The problem at this site was one of mixed chemistry. The target offered a greasy, aromatic surface, with L14, F18, W19, F55 and F57 close together, but positive charges stood around it: R20, K54, R56 and K61. A binder had to cover the rings without mishandling the charges. The target was a putative toxin component of a toxin-antitoxin system, a PIN-family protein from the DPANN group, and the sequence used may be one domain of it.

Target sequence: MTKIKAVLDTNIILSSIFWRGKEHEVVKKGLEGDYVLVTSKDIVDEVVRTLRDKFRFPEDKIEELLALLKNFCEIITIKTRLKIVTEDPTDDKIIETAVDGNADFIVTGDKHLLKLKEHKGIKIMSSGEFLELIGR

The binder was a nanobody, a single antibody domain that reaches its target mainly through three loops, CDR1, CDR2 and CDR3. Residues were counted straight along each chain.

Starting binder: QVQLAESGGGLVQPGGSLRLSCSASGGTDRLAYMGWYRQAPGKQRELVASITLGRLNPTNYADSVKGRFTISRDNVEKRVYLEMNNLKPEDTAVYYCNAKTLDDDYWGQGTQVTVSS

Predicted starting complex, target first:
């Protein structure tokens, strides 16, 4: 059977670095290959920028994260530009990554994205819901 | 929302020491960062020291305070300290506590540090 593909919201990736919770477990399972973690250059760049500029994270730790993402994730370049009515342009890149990456799921804690429930057959769910799904 | 309470400022002679404290209260479960900034009259607010909260606790210091100032945290509370040693007149400023979640940024009201003979 083909493995599920999922895109993670930027804040899922960021949260996984700071805390050991559901977000950490979702990222860990993706890096371990329990599902295909799909991401994009745009999402990765935002994660790096936030760690470096907002949180003053050490460059060696940022480089470790980048190596994990490059080695264990499917990283795509967004070619589709969507105009979705949202309050946060970051929401658009998550959906664009999922569409261009042929993802089955988007995993997010963002209420605006969760409210959509799906986009073009791509289901949108929380970290807890996704963990339940892949743990059956 | 997060609320910040600063203490420990005051007047001290050059070469002296002070310890600043900042405690965070309210919705603190997702605080990822706490730090100290300062603003002298006529100057822009600048980073003094910061510490990342969570699993890893890297620190960051302005070049002007390295070796003289130390930031640390209380292990059980959302509280940070700034130990300020060998104080110089150019350290005179209002010192502000800052705390950040992934989404939000919070500031204290500031505490005056004055280094003068």
């Amino acid at each position: 059977m083909t493995k599920i593909k999922a895109v993670l919201d930027t804040n899922i990736i960021l949260s996984s670095i700071f805390w050991r919770g559901k977000e950490h477990e979702v990222v860990k399972k993706g890096l371990e290959g329990d599902y295909v973690l799909v991401t994009s250059k745009d999402i990765v760049d935002e994660v790096v920028r936030t760690l470096r500029d907002k949180f003053r994270f050490p460059e060696d730790k940022i480089e470790e994260l980048l190596a994990l993402l490059k080695n264990f994730c499917e990283i795509i370049t967004i070619k589709t530009r969507l105009k979705i009515v949202t309050e946060d342009p970051t929401d658009d890149k998550i959906i664009e990554t999922a569409v261009d990456g042929n993802a089955d799921f988007i995993v997010t804690g963002d209420k605006h994205l969760l409210k959509l429930k799906e986009h073009k057959g791509i289901k949108i769910m929380s970290s807890g819901e996704f963990l339940e799904l892949i743990g059956r | 929302q997060v609320q910040l309470a600063e203490s420990g400022g005051g007047l001290v002679q050059p070469g002296g020491s002070l310890r600043l404290s900042c405690s965070a209260s309210g919705g603190t479960d997702r605080l990822a960062y706490m730090g100290w900034y300062r603003q002298a009259p006529g100057k822009q607010r600048e980073l003094v020291a910061s510490i990342t909260l969570g699993r890893l606790n890297p620190t960051n210091y302005a070049d002007s305070v390295k070796g003289r100032f130390t930031i640390s945290r209380d292990n059980v509370e959302k509280r940070v300290y700034l130990e300020m040693n060998n104080l110089k007149p150019e350290d005179t400023a209002v010192y502000y506590c800052n705390a950040k979640t992934l989404d939000d940024d919070y500031w204290g009201q500031g505490t005056q540090v004055t280094v003068s003979s």

Every structure and every outcome in this talk was computed; nothing was measured at the bench, so each effect is a model's prediction.

In the starting model, CDR3 did much of the work. Binder L102 sat among target L14, S15, F18, W19 and F55, while K100, T101 and L102 all hydrogen-bonded to the backbone of target K54. From CDR1, A32 and Y33 covered F55, and R30 lay on W19. From CDR2, T52 touched F18 and F57, R55 reached the I17-to-R20 stretch, and P58 met the target's own P58. This was the first baseline, and each design was compared with the best one so far.

The first design carried R30F + L102S. R30 had rested on target W19, and L102 had filled the greasy patch while its backbone bonded to K54. Carrying R30F + L102S, the binder was predicted to bind far worse than the baseline. The model no longer settled on a reliable placement, so there were no new contacts to read. A likely contributor was serine, which is small and polar where leucine had been covering nonpolar surface. The baseline stayed as it was.

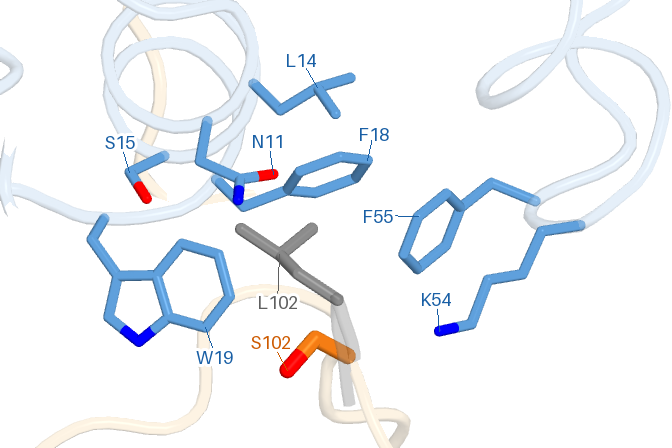
Binder edit L102S near target N11, L14, S15, F18, W19, K54 and F55, with the old side chain in gray, the new one in orange and the target's residues in blue. The close-ups each come from a single predicted structure, whose polar contacts are dashed; only those that persist from model to model count as bonds in the text.

Next came R30E + L31N + T52R. Before the edits, R30 lay on target W19, L31 only grazed that same tryptophan, and T52 sat against F18 and F57. We assessed the trio, and the binder was predicted to underperform the baseline by a wide margin. Again the predicted pose was too uncertain to interpret. One plausible reason is that T52R put a large, charged side chain where the neighbors were aromatic rings. The three edits were not separated, and none was kept.

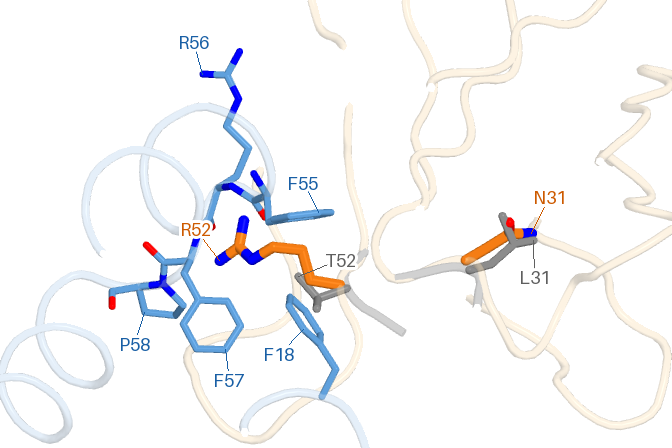
Binder edits T52R and L31N, laid onto the earlier design's pose, near target F18, F55, R56, F57 and P58.

The third design returned to two of those positions with L31F + T52I. L31 had made only slight contact with W19, and T52 had touched F18 and F57. In our computational screen, the pair was predicted to strengthen binding. F31 still just brushed W19, but I52 now touched F55 as well as F18 and F57. Isoleucine is larger and more greasy than threonine, which probably suited those three rings, though F31 may have contributed. Both edits were carried forward into a new baseline.

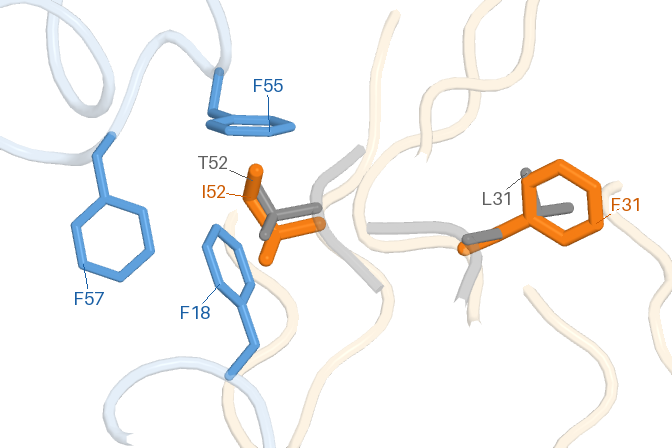
Binder edits T52I and L31F near target F18, F55 and F57.

What if the CDR3 lysine lost its charge? The next design was F31I + K100A. F31 had little contact beyond W19's edge, while K100 lay against target K54 and its side chain bonded to that residue's backbone. Against the target, the prediction was strongly unfavorable. I31 kept the same light touch on W19, but A100 made only slight contact with K54 and F55. Alanine cannot make the side-chain hydrogen bond that lysine had made, and that loss may have mattered. The baseline was unchanged.

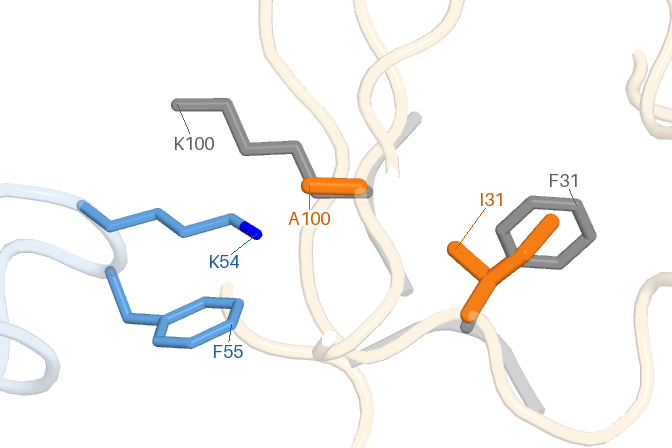
Binder edits K100A and F31I near target K54 and F55.

Then came Y33L + L102R. Y33 had been covering target F55. L102 sat in the greasy patch, by now also touching N11, with its backbone bonded to K54. We computed Y33L + L102R against the baseline, and the predicted outcome was strongly negative for binding. No trustworthy pose came back. Arginine's charge was probably a poor match for a patch built largely of L14, F18, W19 and F55, but the share owed to Y33L is unknown. Neither edit was kept.

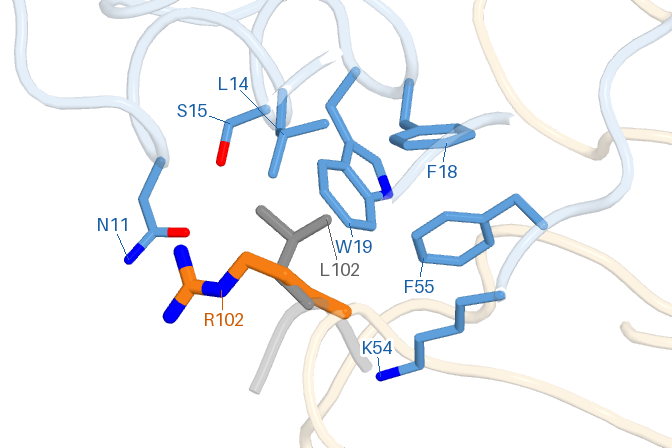
Binder edit L102R near target N11, L14, S15, F18, W19, K54 and F55.

The following design changed CDR2 in three places: S50R + R55L + P58I. S50 had come only slightly near target R56. R55 had paired backbone to backbone with F18 and lain along R20 despite the matching positive charges. Binder P58 had rested on target P58. Carrying the three edits, the binder was predicted to bind far worse than the baseline. The model gave no dependable interface. Bringing a new arginine toward R56 may have added repulsion, but the design could not say which edit did the harm. The baseline stood.

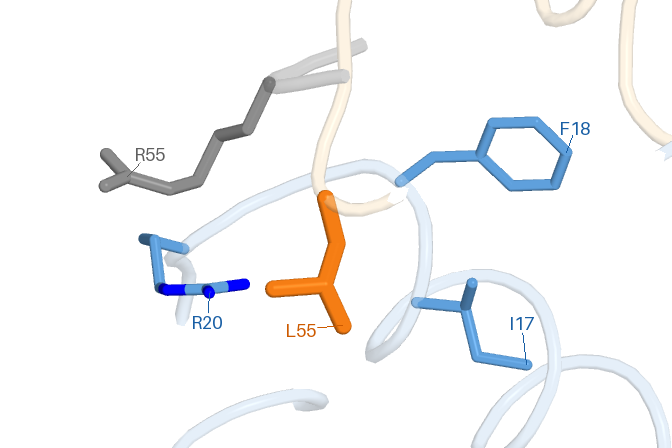
Binder edit R55L, laid onto the earlier design's pose, near target I17, F18 and R20.

F31I came back in new company: F31I + Y33E + P58F. F31 was still only skimming W19, Y33 was on F55, and binder P58 was on target P58. We assessed the trio, and the binder was predicted to outperform the baseline. E33 stayed against F55 and formed a salt bridge with R56. F58 now reached F57, P58 and K61. Elsewhere, R30 gained a salt bridge with E23, while K100 lost its hydrogen bond to the K54 backbone. A negative side chain facing R56 is a reasonable part of the explanation, as is the broader cover from phenylalanine, but the edits arrived together. All three were carried forward.

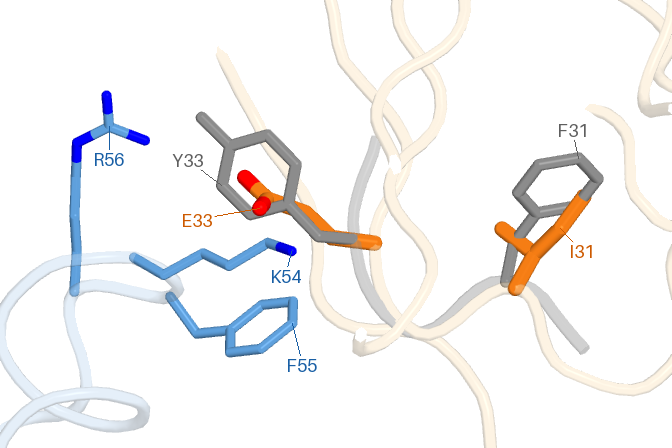
Binder edits Y33E and F31I near target K54, F55 and R56.

With phenylalanine in place at 58, the next design tried F58I + D103V. F58 covered target F57, P58 and K61, and D103 hydrogen-bonded to N11. In our computational screen, this pair was predicted to weaken binding. I58 kept F57 and P58 but lost K61. V103 only skirted N11 and K54, and L102 lost its own contact with N11. Valine's side chain cannot hydrogen-bond, so the lost link to N11 is one likely cost. The baseline did not move.

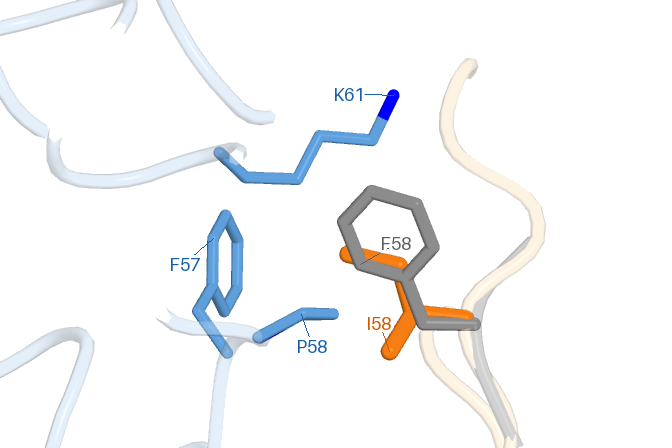
Binder edit F58I near target F57, P58 and K61.

CDR3 was edited again with L102Y + D103L. L102 was still in the greasy patch with its backbone bond to K54, and D103 still held N11. Against the target, the prediction was strongly unfavorable. Y102 kept most of the old contacts and even added a side-chain hydrogen bond to the backbone of S15, but it lost N11. L103 made just a faint contact with K54, and R30 lost both W19 and E23. Leucine could not replace aspartate's hydrogen bond, which may explain part of the drop. These edits were dropped.

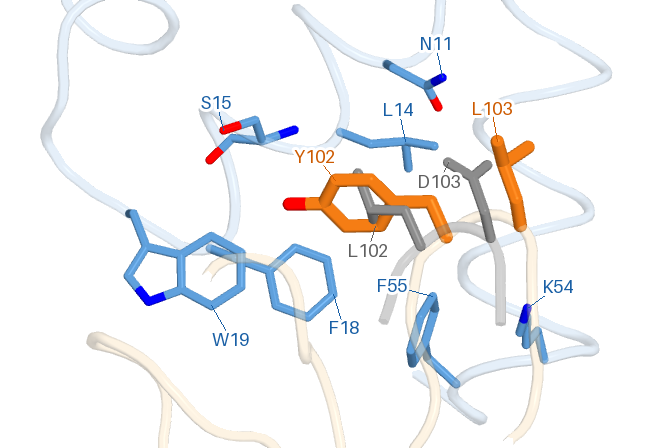
Binder edits L102Y and D103L near target N11, L14, S15, F18, W19, K54 and F55.

The next pair sat at the margins: N57G + D105S. N57 had no steady contact with the target, and D105 came only lightly near K54. We computed N57G + D105S against the baseline, and the predicted outcome was positive for binding. Neither G57 nor S105 made a steady contact of its own. N60 gained a side-chain hydrogen bond to the backbone of R56, yet R55 lost its contacts with F18 and W19. The contacts do not explain the gain clearly. Both edits were carried forward.

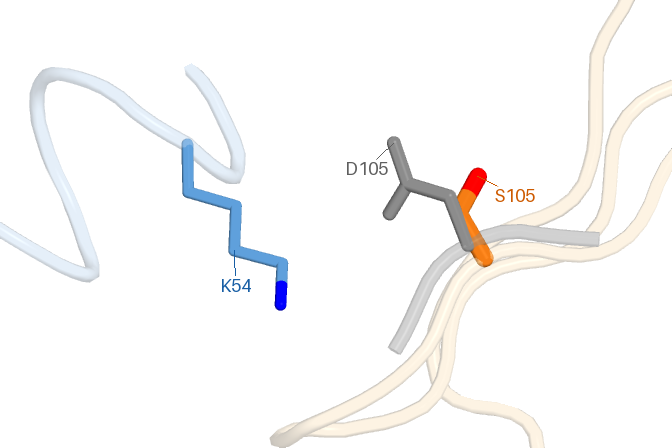
Binder edit D105S near target K54.

Could the CDR2 isoleucine be replaced by something aromatic? The design was I52Y + T101V. I52 lay among F18, F55 and F57, and T101 bonded through its backbone to K54. Carrying both edits, the binder was predicted to bind far worse than the baseline. The model did not commit to a pose. Tyrosine is bulkier than isoleucine and may not have fitted among those rings, though T101V could also have been at fault. The baseline held.

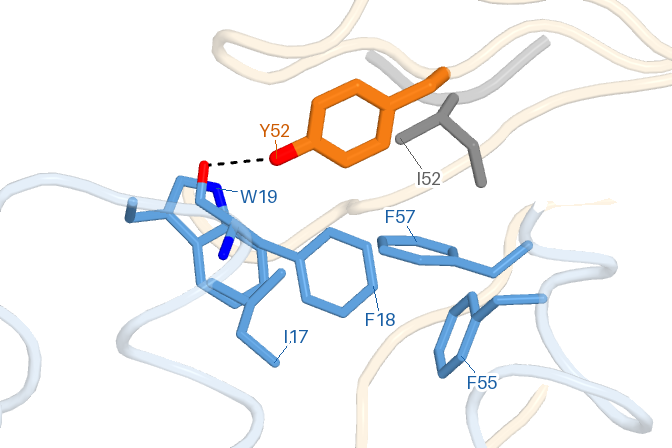
Binder edit I52Y near target I17, F18, W19, F55 and F57.

Two greasy residues were then swapped for other greasy residues: L56V + F58L. L56 touched target I17 and F57, and F58 covered F57, P58 and K61. We assessed the pair, and the binder was predicted to underperform the baseline. V56 actually added F18, and R55 regained F18 and W19. Against that, L58 lost K61, and N60 lost its bond to the R56 backbone. The contacts pointed both ways; the smaller side chain at 58 is only a possible reason. Neither edit was kept.

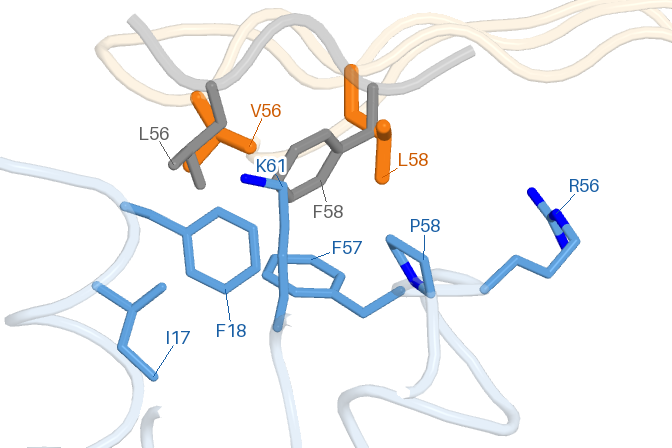
Binder edits F58L and L56V near target I17, F18, R56, F57, P58 and K61.

Next came S50L + I52K. S50 made slight contact with R56, while I52 touched F18, F55 and F57. In our computational screen, the pair was predicted to weaken binding severely. L50 still made only slight contact with R56. K52 hydrogen-bonded to the backbone of F55 and stayed against F55 and F57, but lost F18. R30 and R55 gained contacts, while Y37 lost its hydrogen bond to R56. A charged lysine among aromatic rings was probably costly, and the new hydrogen bonds did not make up for the overall loss. The baseline remained.

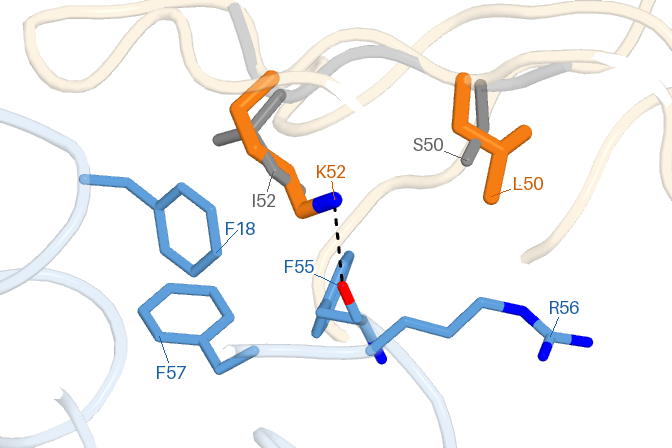
Binder edits I52K and S50L near target F18, F55, R56 and F57.

Arginine was tried at 102 once more, now in F58I + L102R. F58 held F57, P58 and K61, and L102 held the greasy patch from N11 to F55, with its backbone on K54. Against the target, the prediction was strongly unfavorable. No reliable interface emerged. As before, a charged side chain on mostly nonpolar ground is the likeliest problem, with F58I as a possible accomplice. Nothing was carried forward.

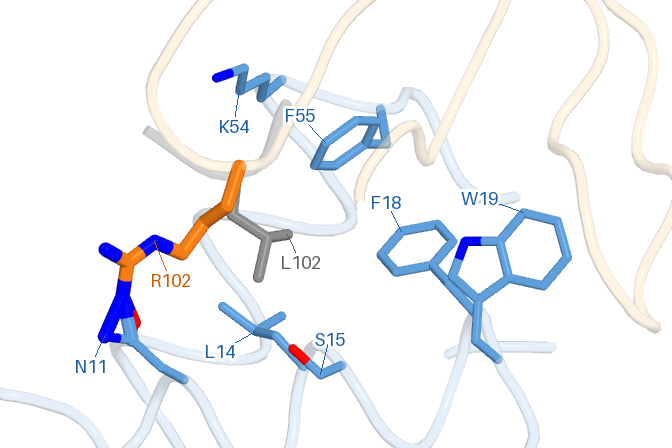
Binder edit L102R near target N11, L14, S15, F18, W19, K54 and F55.

The last design was I52A + D103P. I52 was on F18, F55 and F57, and D103 was bonded to N11. We computed I52A + D103P against the baseline, and the predicted outcome was strongly negative for binding. A52 made no steady contact with the target, and P103 only brushed K54. Contacts from L56 to I17, F58 to K61 and N60 to R56 also disappeared. Alanine was probably too small to cover the rings, and proline offered no side-chain hydrogen bond for N11. The baseline was retained.

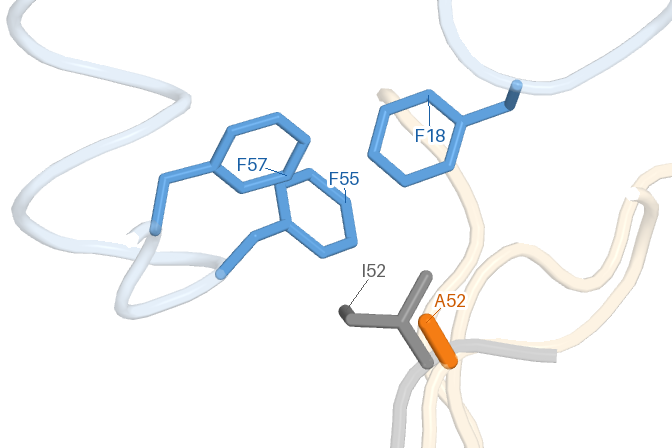
Binder edit I52A near target F18, F55 and F57.

The best design overall was therefore the one set by N57G + D105S, which also carried T52I, Y33E, P58F and isoleucine at 31. It was predicted to bind far better than the starting binder, with a confident modelled interface.

Final binder: QVQLAESGGGLVQPGGSLRLSCSASGGTDRIAEMGWYRQAPGKQRELVASIILGRLGFTNYADSVKGRFTISRDNVEKRVYLEMNNLKPEDTAVYYCNAKTLDDSYWGQGTQVTVSS

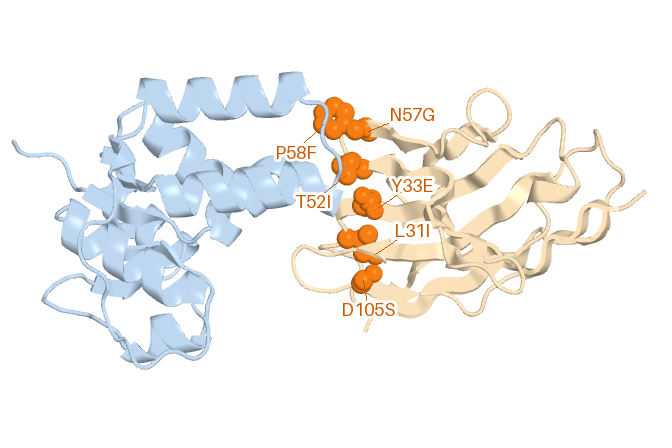
The whole final complex, with the target in pale blue, the binder in pale orange and the side chains that differ from the start as orange spheres.

So what did this target want, as far as the predictions go? They favored leucine at binder 102, on the patch formed by L14, F18, W19 and F55. Serine, tyrosine and arginine there all belonged to designs that fell far behind, though each came with a partner edit. At 52 they favored isoleucine against F18, F55 and F57. Arginine, lysine, tyrosine and alanine all appeared in much weaker designs, so the advice is a mid-sized, nonpolar side chain, without charge.

At 58, phenylalanine was favored for reaching F57, P58 and K61; isoleucine and leucine appeared only in losing combinations. At 33, glutamate looked well suited to R56, though it was never tested alone. At 103, aspartate was worth keeping for N11, since valine, leucine and proline each lost that hydrogen bond in weaker designs. K100 also looked worth keeping near K54: alanine there came with a large loss, and its partner, F31I, later sat in a design that improved.

The edges were less clear. G57 and S105 came with a gain that their contacts do not explain. The broad advice is to cover the rings with well-sized greasy side chains, offer negative charge to R56, and keep new positive charge out of the aromatic center.